How does a small protein grip a site where greasy aromatic side chains sit alongside charged and polar ones? Covering hydrophobic surface is favorable, but any polar group stripped of its water needs a new partner. That is the problem posed by a probable FK506-binding protein from Corynebacterium glutamicum.

The target sequence: MEKPQIELPVGPAPEDLVISDIIVGEGAEARPGGEVEVHYVGVDFETGEEFDSSWDRGQTSQFPLNGLIAGWQEGIPGMKVGGRRQLTIPPEAAYGPEGSGHPLSGRTLVFIIDLISA

The starting minibinder, 80 residues long: MSKEEIIELMIEKAKEVLKENGLDPGDDYNVSVLELPEFILLSMSVKKDNEEKFVSVIYDKKKGEIIEAEPTLAPWLYQR

Backbone model:
Amino acid sequence: MEKPQIELPVGPAPEDLVISDIIVGEGAEARPGGEVEVHYVGVDFETGEEFDSSWDRGQTSQFPLNGLIAGWQEGIPGMKVGGRRQLTIPPEAAYGPEGSGHPLSGRTLVFIIDLISA
Amino acid sequence: MSKEEIIELMIEKAKEVLKENGLDPGDDYNVSVLELPEFILLSMSVKKDNEEKFVSVIYDKKKGEIIEAEPTLAPWLYQR
Repeated sequence: MEKPQIELPVGPAPEDLVISDIIVGEGAEARPGGEVEVHYVGVDFETGEEFDSSWDRGQTSQFPLNGLIAGWQEGIPGMKVGGRRQLTIPPEAAYGPEGSGHPLSGRTLVFIIDLISA
Repeated sequence: MSKEEIIELMIEKAKEVLKENGLDPGDDYNVSVLELPEFILLSMSVKKDNEEKFVSVIYDKKKGEIIEAEPTLAPWLYQR
């Protein structure tokens, strides 16, 4: 219900998507390719700098999963409404390895996501 | 040009893009900024009629100019 504080993992950035449930929900389950309503906050793994937050906008956001980065498409299905999940997303599941042509390429991203509806 | 002045330029550009897409944000918008070694990234969001709209702006520090400004599906979550 409140904006979480993200504690960055100690150690090197993971090579694969890491999915960690902070709260397991009891409501409807998010399905692959579905639409989700979320609260979320995203930070850079290496610096801890926050780059996006629905909390700071004062409202939830609704997205179709198929339009989002691979780490969200793979990491959110299976969440249930009322849940809170942390995703640590390596570059290949975000904007690709360094040199892929996007300003965020090569970055590992950390999100904490609350599933509001599915 | 200072970072604050660059961000103001990027905000003005994002508003311009929204207006070109039929939405005048006025003062009712949110901004997220991420500074990288070679770029400054800005995402503007506006909610109207229960729809959330986003514009992404990219400033290239080496060129000293905005190199991208476009409507997006989400701030930093969308595929390119």

Nothing here is measured: the structures and outcomes all come from a structure prediction model. Every edit is in the binder, and each design is compared with the parent sequence, the best one so far.

What does Asn30Tyr do in the binder's first strand, where asparagine rests against target Arg57? It is predicted to improve binding and is kept. Tyrosine touches both Asp56 and Arg57 of the target, so its broad ring probably covers this helix better.

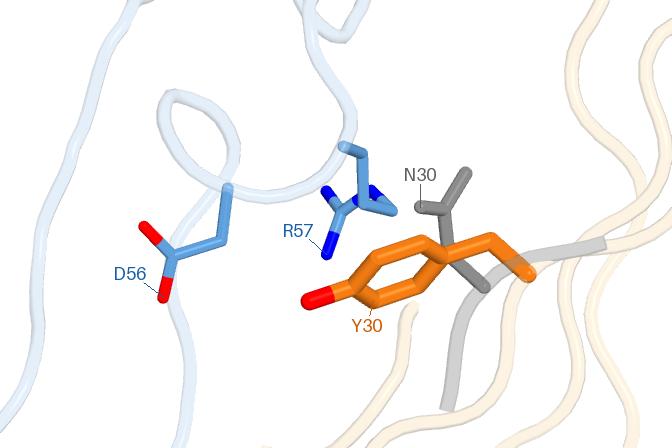
Asn30Tyr, with the old side chain in gray, the new one in orange, and target Asp56 and Arg57 in blue. The close-ups each come from a single predicted structure, whose polar contacts are dashed; the discussion ignores those that don't recur across predictions.

What about Phe39Leu, in the second strand, where the ring lies against target Pro103? This design is inferior by the score. Leucine still meets the proline, but binder Ile58 loses it, and binder Leu41 loses target Leu104. An aromatic face may suit proline better and support the neighboring packing.

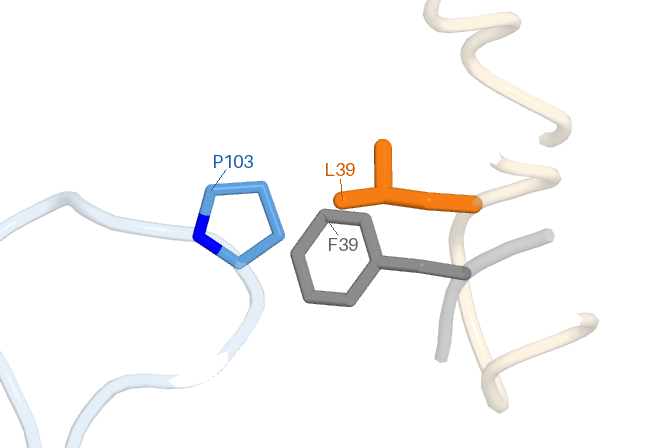
Phe39Leu beside target Pro103.

In the binder's terminal loop, Trp76 touches target Phe51 and Leu104, and its backbone hydrogen-bonds to Tyr95. How does Trp76Phe fare? It is predicted to bind slightly better and joins the parent sequence. Phenylalanine keeps the contacts with target Phe51 and Tyr95 while trading Leu104 for Asp52, perhaps because the smaller ring fits a little more easily.

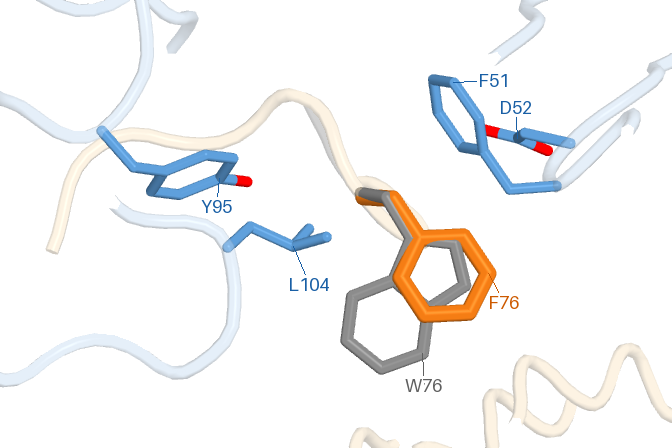
Trp76Phe among target Phe51, Asp52, Tyr95 and Leu104.

Binder Glu52, in the third strand, forms a salt bridge with target Arg57 and hydrogen bonds with Gln59 and Ser61. What follows from Glu52Val? The design is predicted to bind far worse. The model cannot place it reliably, so its contacts are uncertain, but a valine side chain offers neither charge nor hydrogen bonds, a likely cause.

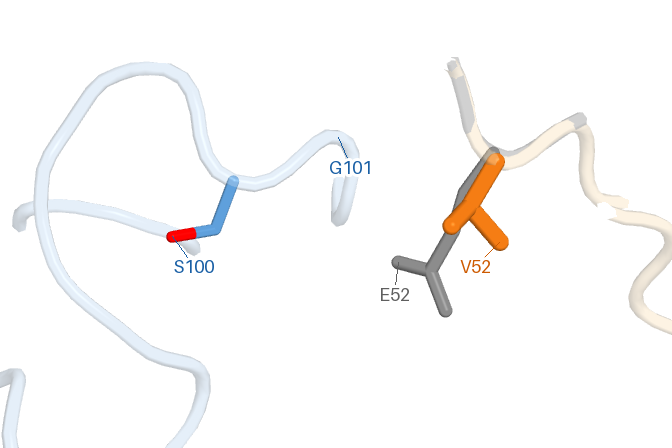
Glu52Val, with the parent binder overlaid on this design's pose, near target Ser100 and Gly101.

And Glu52Asp, which offers those same partners the same charge on a shorter arm? It is predicted to impair binding. The binder's aspartate bonds to target Gln59 but loses Arg57 and Ser61, suggesting that reach matters as well as charge.

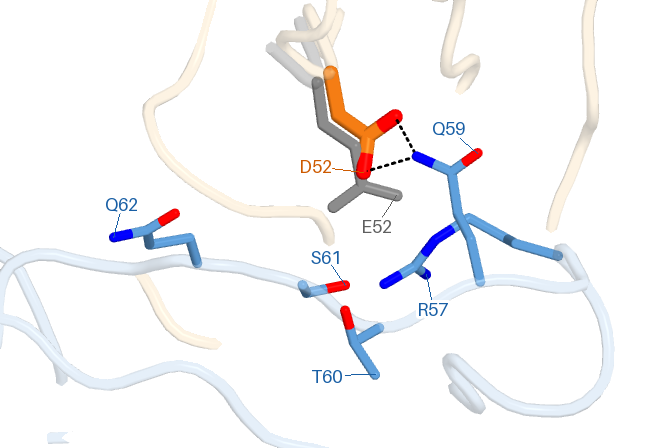
Glu52Asp with target Arg57, Gln59 and Ser61.

Binder Leu77, in the terminal loop, sits in a pocket of target Tyr40, Phe63, Leu68, Ile69, Trp72 and Phe111, with backbone hydrogen bonds to Ile69 and Tyr95. What does Leu77Trp do? By the score, it is inferior. The indole adds contacts with target Phe51 and Asp52, yet the backbone bond to Ile69 disappears. Its bulk probably displaces the main chain.

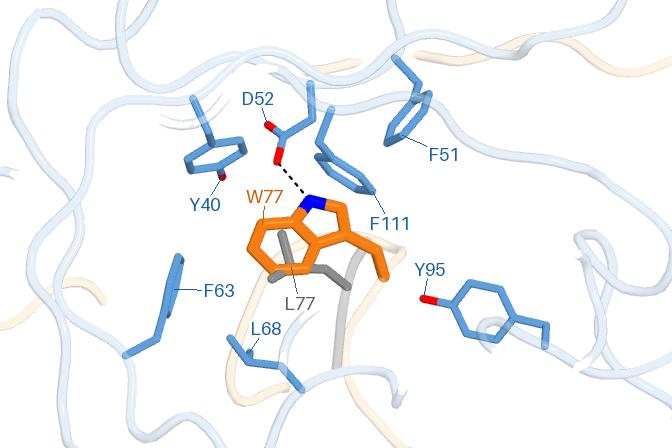
Leu77Trp among target Tyr40, Phe51, Asp52, Phe63 and Phe111.

How about Phe76His, where the binder's ring lies against target Phe51 and Asp52? Predicted binding is worse. Histidine keeps these contacts and bonds to the backbone of Phe51, but binder Leu77 loses target Phe63 and Leu68. The new bond may not repay the burial of a polar ring and the looser packing next door.

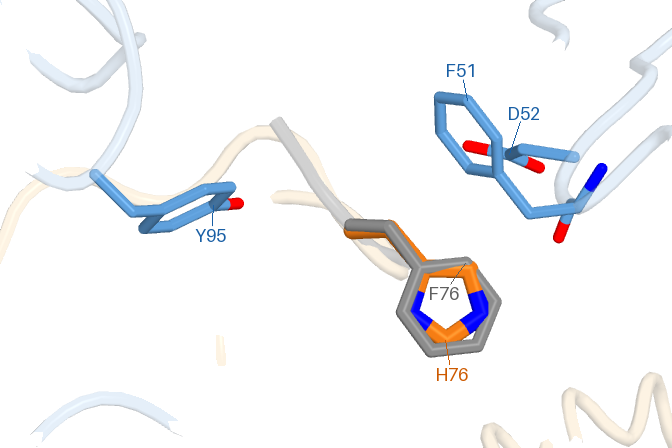
Phe76His with target Phe51, Asp52 and Tyr95.

What happens with Glu52Thr/Arg80Phe, which changes both the partner of target Arg57 and the binder's last residue, a neighbor of target His102? The pair is far inferior by the score, and no trustworthy pose emerges. Losing the glutamate could be enough, judging from Glu52Val, but the effect of Arg80Phe cannot be separated.

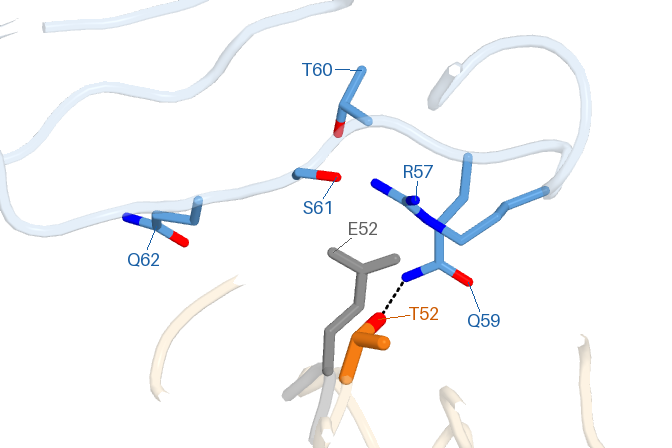
Glu52Thr with target Arg57, Gln59 and Ser61.

Binder Gln79, in the terminal loop, touches target Leu68 and pairs backbone to backbone with Gly67. What comes of Gln79Leu? Predicted binding is essentially unchanged, and glutamine stays. Leucine keeps the backbone bond and adds packing against target Gly67 and Ile69, while binder Tyr78 loses its bond to target Tyr95. The main chain may matter more here than the side chain.

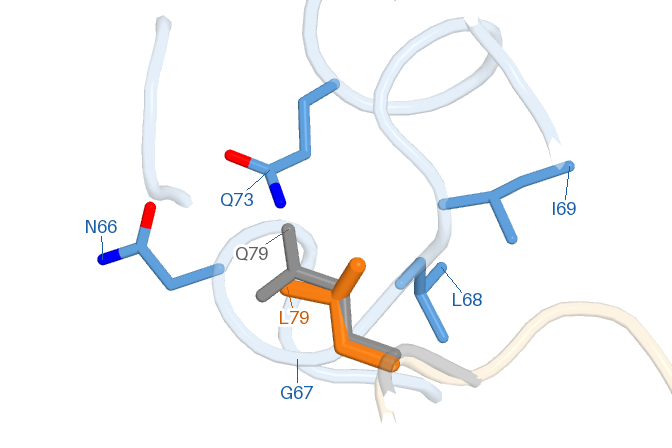
Gln79Leu beside target Gly67, Leu68 and Ile69.

What does Tyr30Asn do to the current parent sequence, whose tyrosine covers target Asp56 and Arg57? It is predicted to impair binding. Asparagine only grazes Arg57, which again suggests that the ring supplies useful surface.

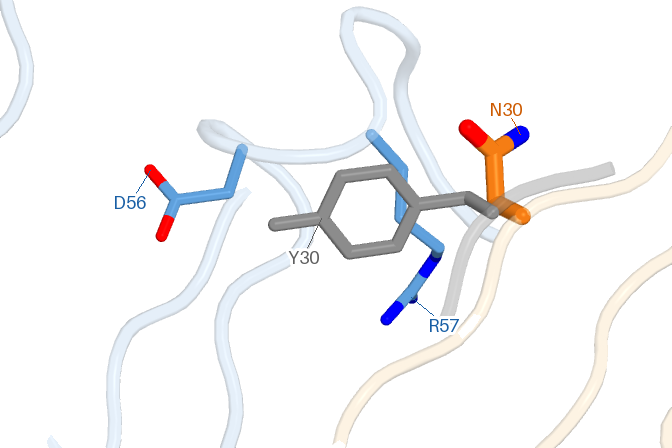
Tyr30Asn beside target Asp56 and Arg57.

Now take Phe76Trp/Gln79Pro: what if the ring against target Phe51 and Asp52 changes together with the residue bonded to target Gly67? The design is predicted to bind worse. Tryptophan reaches target Tyr40 and Phe111, binder Leu77 loses Tyr40, and proline merely brushes target His102. Proline has no amide hydrogen to donate, which may explain the missing Gly67 bond, though both edits could contribute to the outcome.

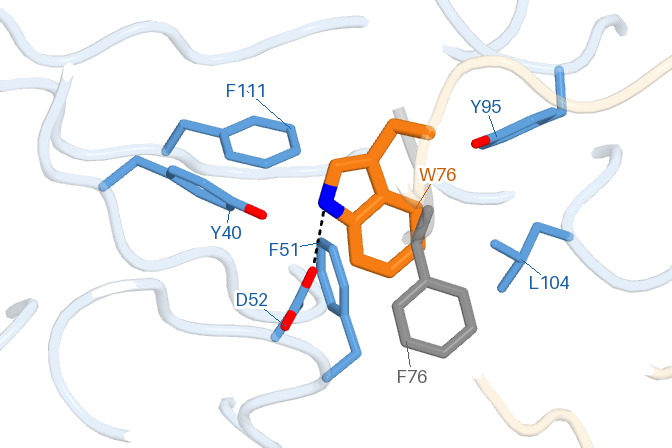
Phe76Trp among target Tyr40, Phe51, Asp52, Tyr95, Leu104 and Phe111.

Binder Leu34, in the first strand, touches target Glu49 and Phe51, while binder Asn50 sits in a loop with no lasting contact. How does Leu34Tyr/Asn50Gly fare? It is predicted to bind far better, and both edits enter the parent sequence. Tyrosine lies against target Asp44, Phe51 and Leu104 and hydrogen-bonds to Asp44 and Thr47. A ring tipped with a hydroxyl plausibly suits this mixed patch. Glycine stays clear of the target but might ease the binder's turn, so neither edit can take sole credit.

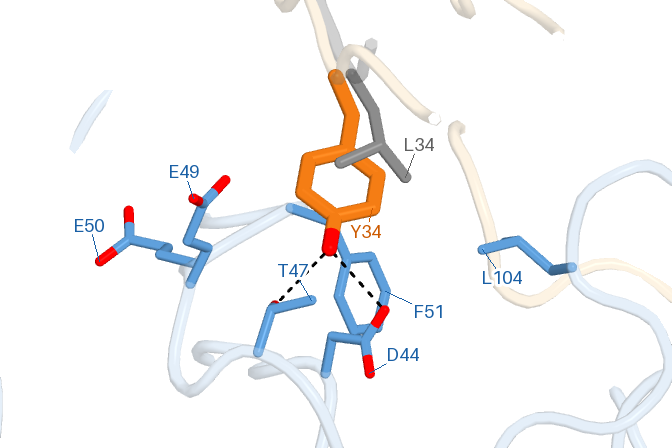
Leu34Tyr with target Asp44, Thr47, Glu49, Phe51 and Leu104.

Binder Phe76 now rests on target Phe51 and Asp52, with backbone bonds to Asp52 and Tyr95. What is the effect of Phe76Met? The result is inferior by the score. Methionine retains the packing but loses the Tyr95 bond, and binder Leu77 and Arg80 shed contacts. A rigid ring may hold the loop better than a flexible chain.

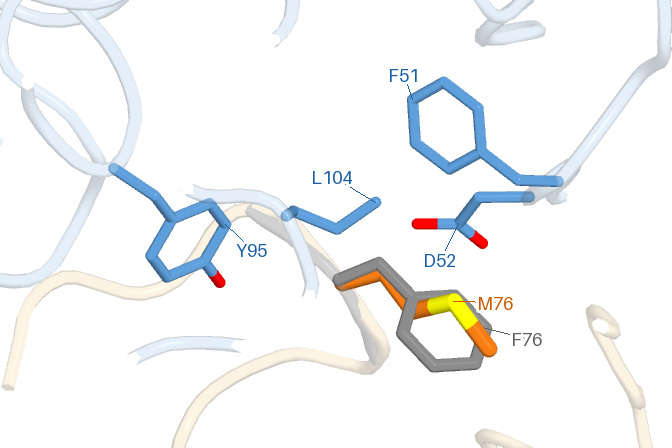
Phe76Met among target Phe51, Asp52, Tyr95 and Leu104.

What about Leu77Phe, in the pocket where leucine meets target Tyr40, Trp72 and their neighbors? It is predicted to impair binding. Phenylalanine touches the same pocket residues and keeps the bond to target Ile69, but binder positions 76 and 77 both lose their backbone bonds to target Tyr95. As with tryptophan, extra bulk seems to disturb the main chain.

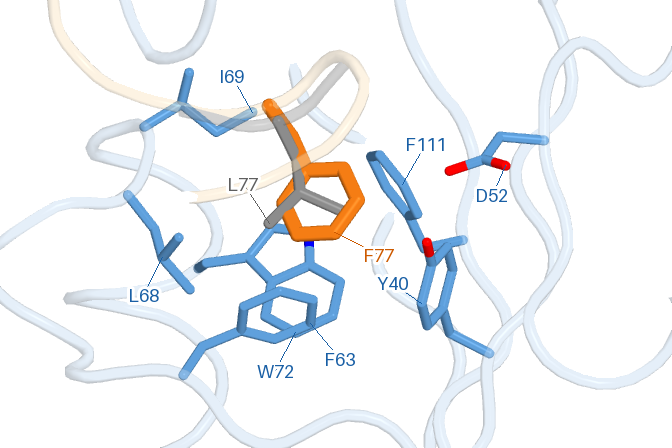
Leu77Phe among target Tyr40, Phe63, Leu68, Ile69, Trp72 and Phe111.

And Tyr34Leu/Leu77Gly, which changes both the partner of target Asp44 and Thr47 and the occupant of that pocket? Predicted binding is far worse. Leucine returns to target Glu49 and Phe51 without the hydrogen bonds, and glycine leaves the pocket, only skimming target His102. Both losses probably count, in unknown shares.

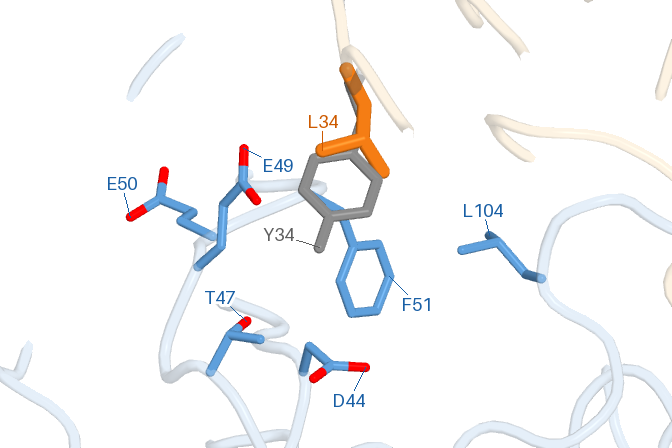
Tyr34Leu with target Asp44, Thr47, Glu49, Phe51 and Leu104.

Binder Leu41, in the second strand, leans on target Pro103 and Leu104. What does Leu41Trp bring? The design is predicted to bind worse. Tryptophan gains target Tyr95 and His102 but loses Pro103, and binder Tyr34 loses its bond to target Thr47. The large ring may shift the sheet against the target.

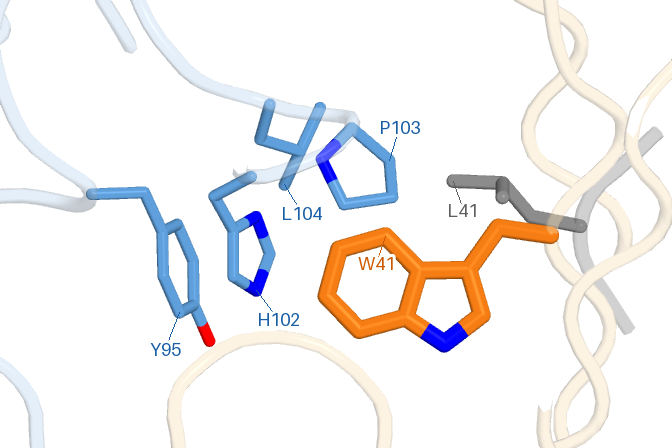
Leu41Trp with target Tyr95, His102, Pro103 and Leu104.

The best design overall carries Asn30Tyr/Leu34Tyr/Asn50Gly/Trp76Phe. It is far superior to the start by the score, and its interface is predicted with confidence.

Its sequence: MSKEEIIELMIEKAKEVLKENGLDPGDDYYVSVYELPEFILLSMSVKKDGEEKFVSVIYDKKKGEIIEAEPTLAPFLYQR

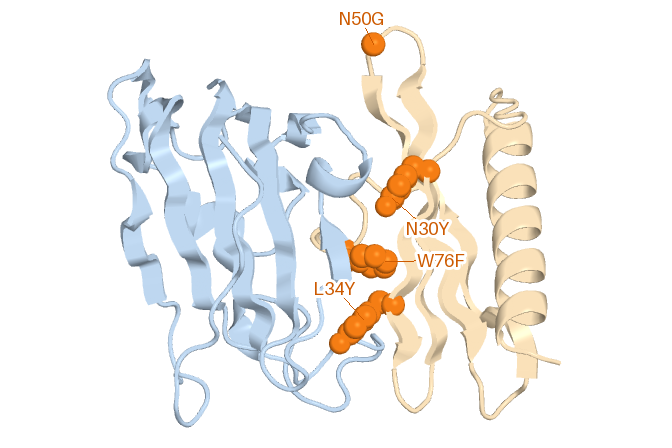
The final complex, with the target in pale blue, the binder in pale orange, and side chains that differ from the start as orange spheres.

So what does this target want from a binder? The predictions favor a terminal loop that puts Leu77 in the hydrophobic pocket while its backbone bonds to target Gly67, Ile69 and Tyr95. Beside it, binder position 76 does best with a hydrophobic aromatic ring, phenylalanine slightly ahead of tryptophan. Binder position 52 calls for glutamate, with the charge and length to engage target Arg57 and Ser61. Tyrosine is favored at binder position 30, and at 34 together with Gly50, while Phe39 and Leu41 suit the surface around target Pro103.

The predictions argue against shortening or neutralizing binder Glu52, against the bulky rings tried at 77 and 41, and against leucine at 39 or histidine and methionine at 76. Glycine at 77 and proline at 79 are suspect, though each appears only in a pair. Added side-chain contacts tend not to pay when the loop's backbone bonds or pocket packing are lost in exchange.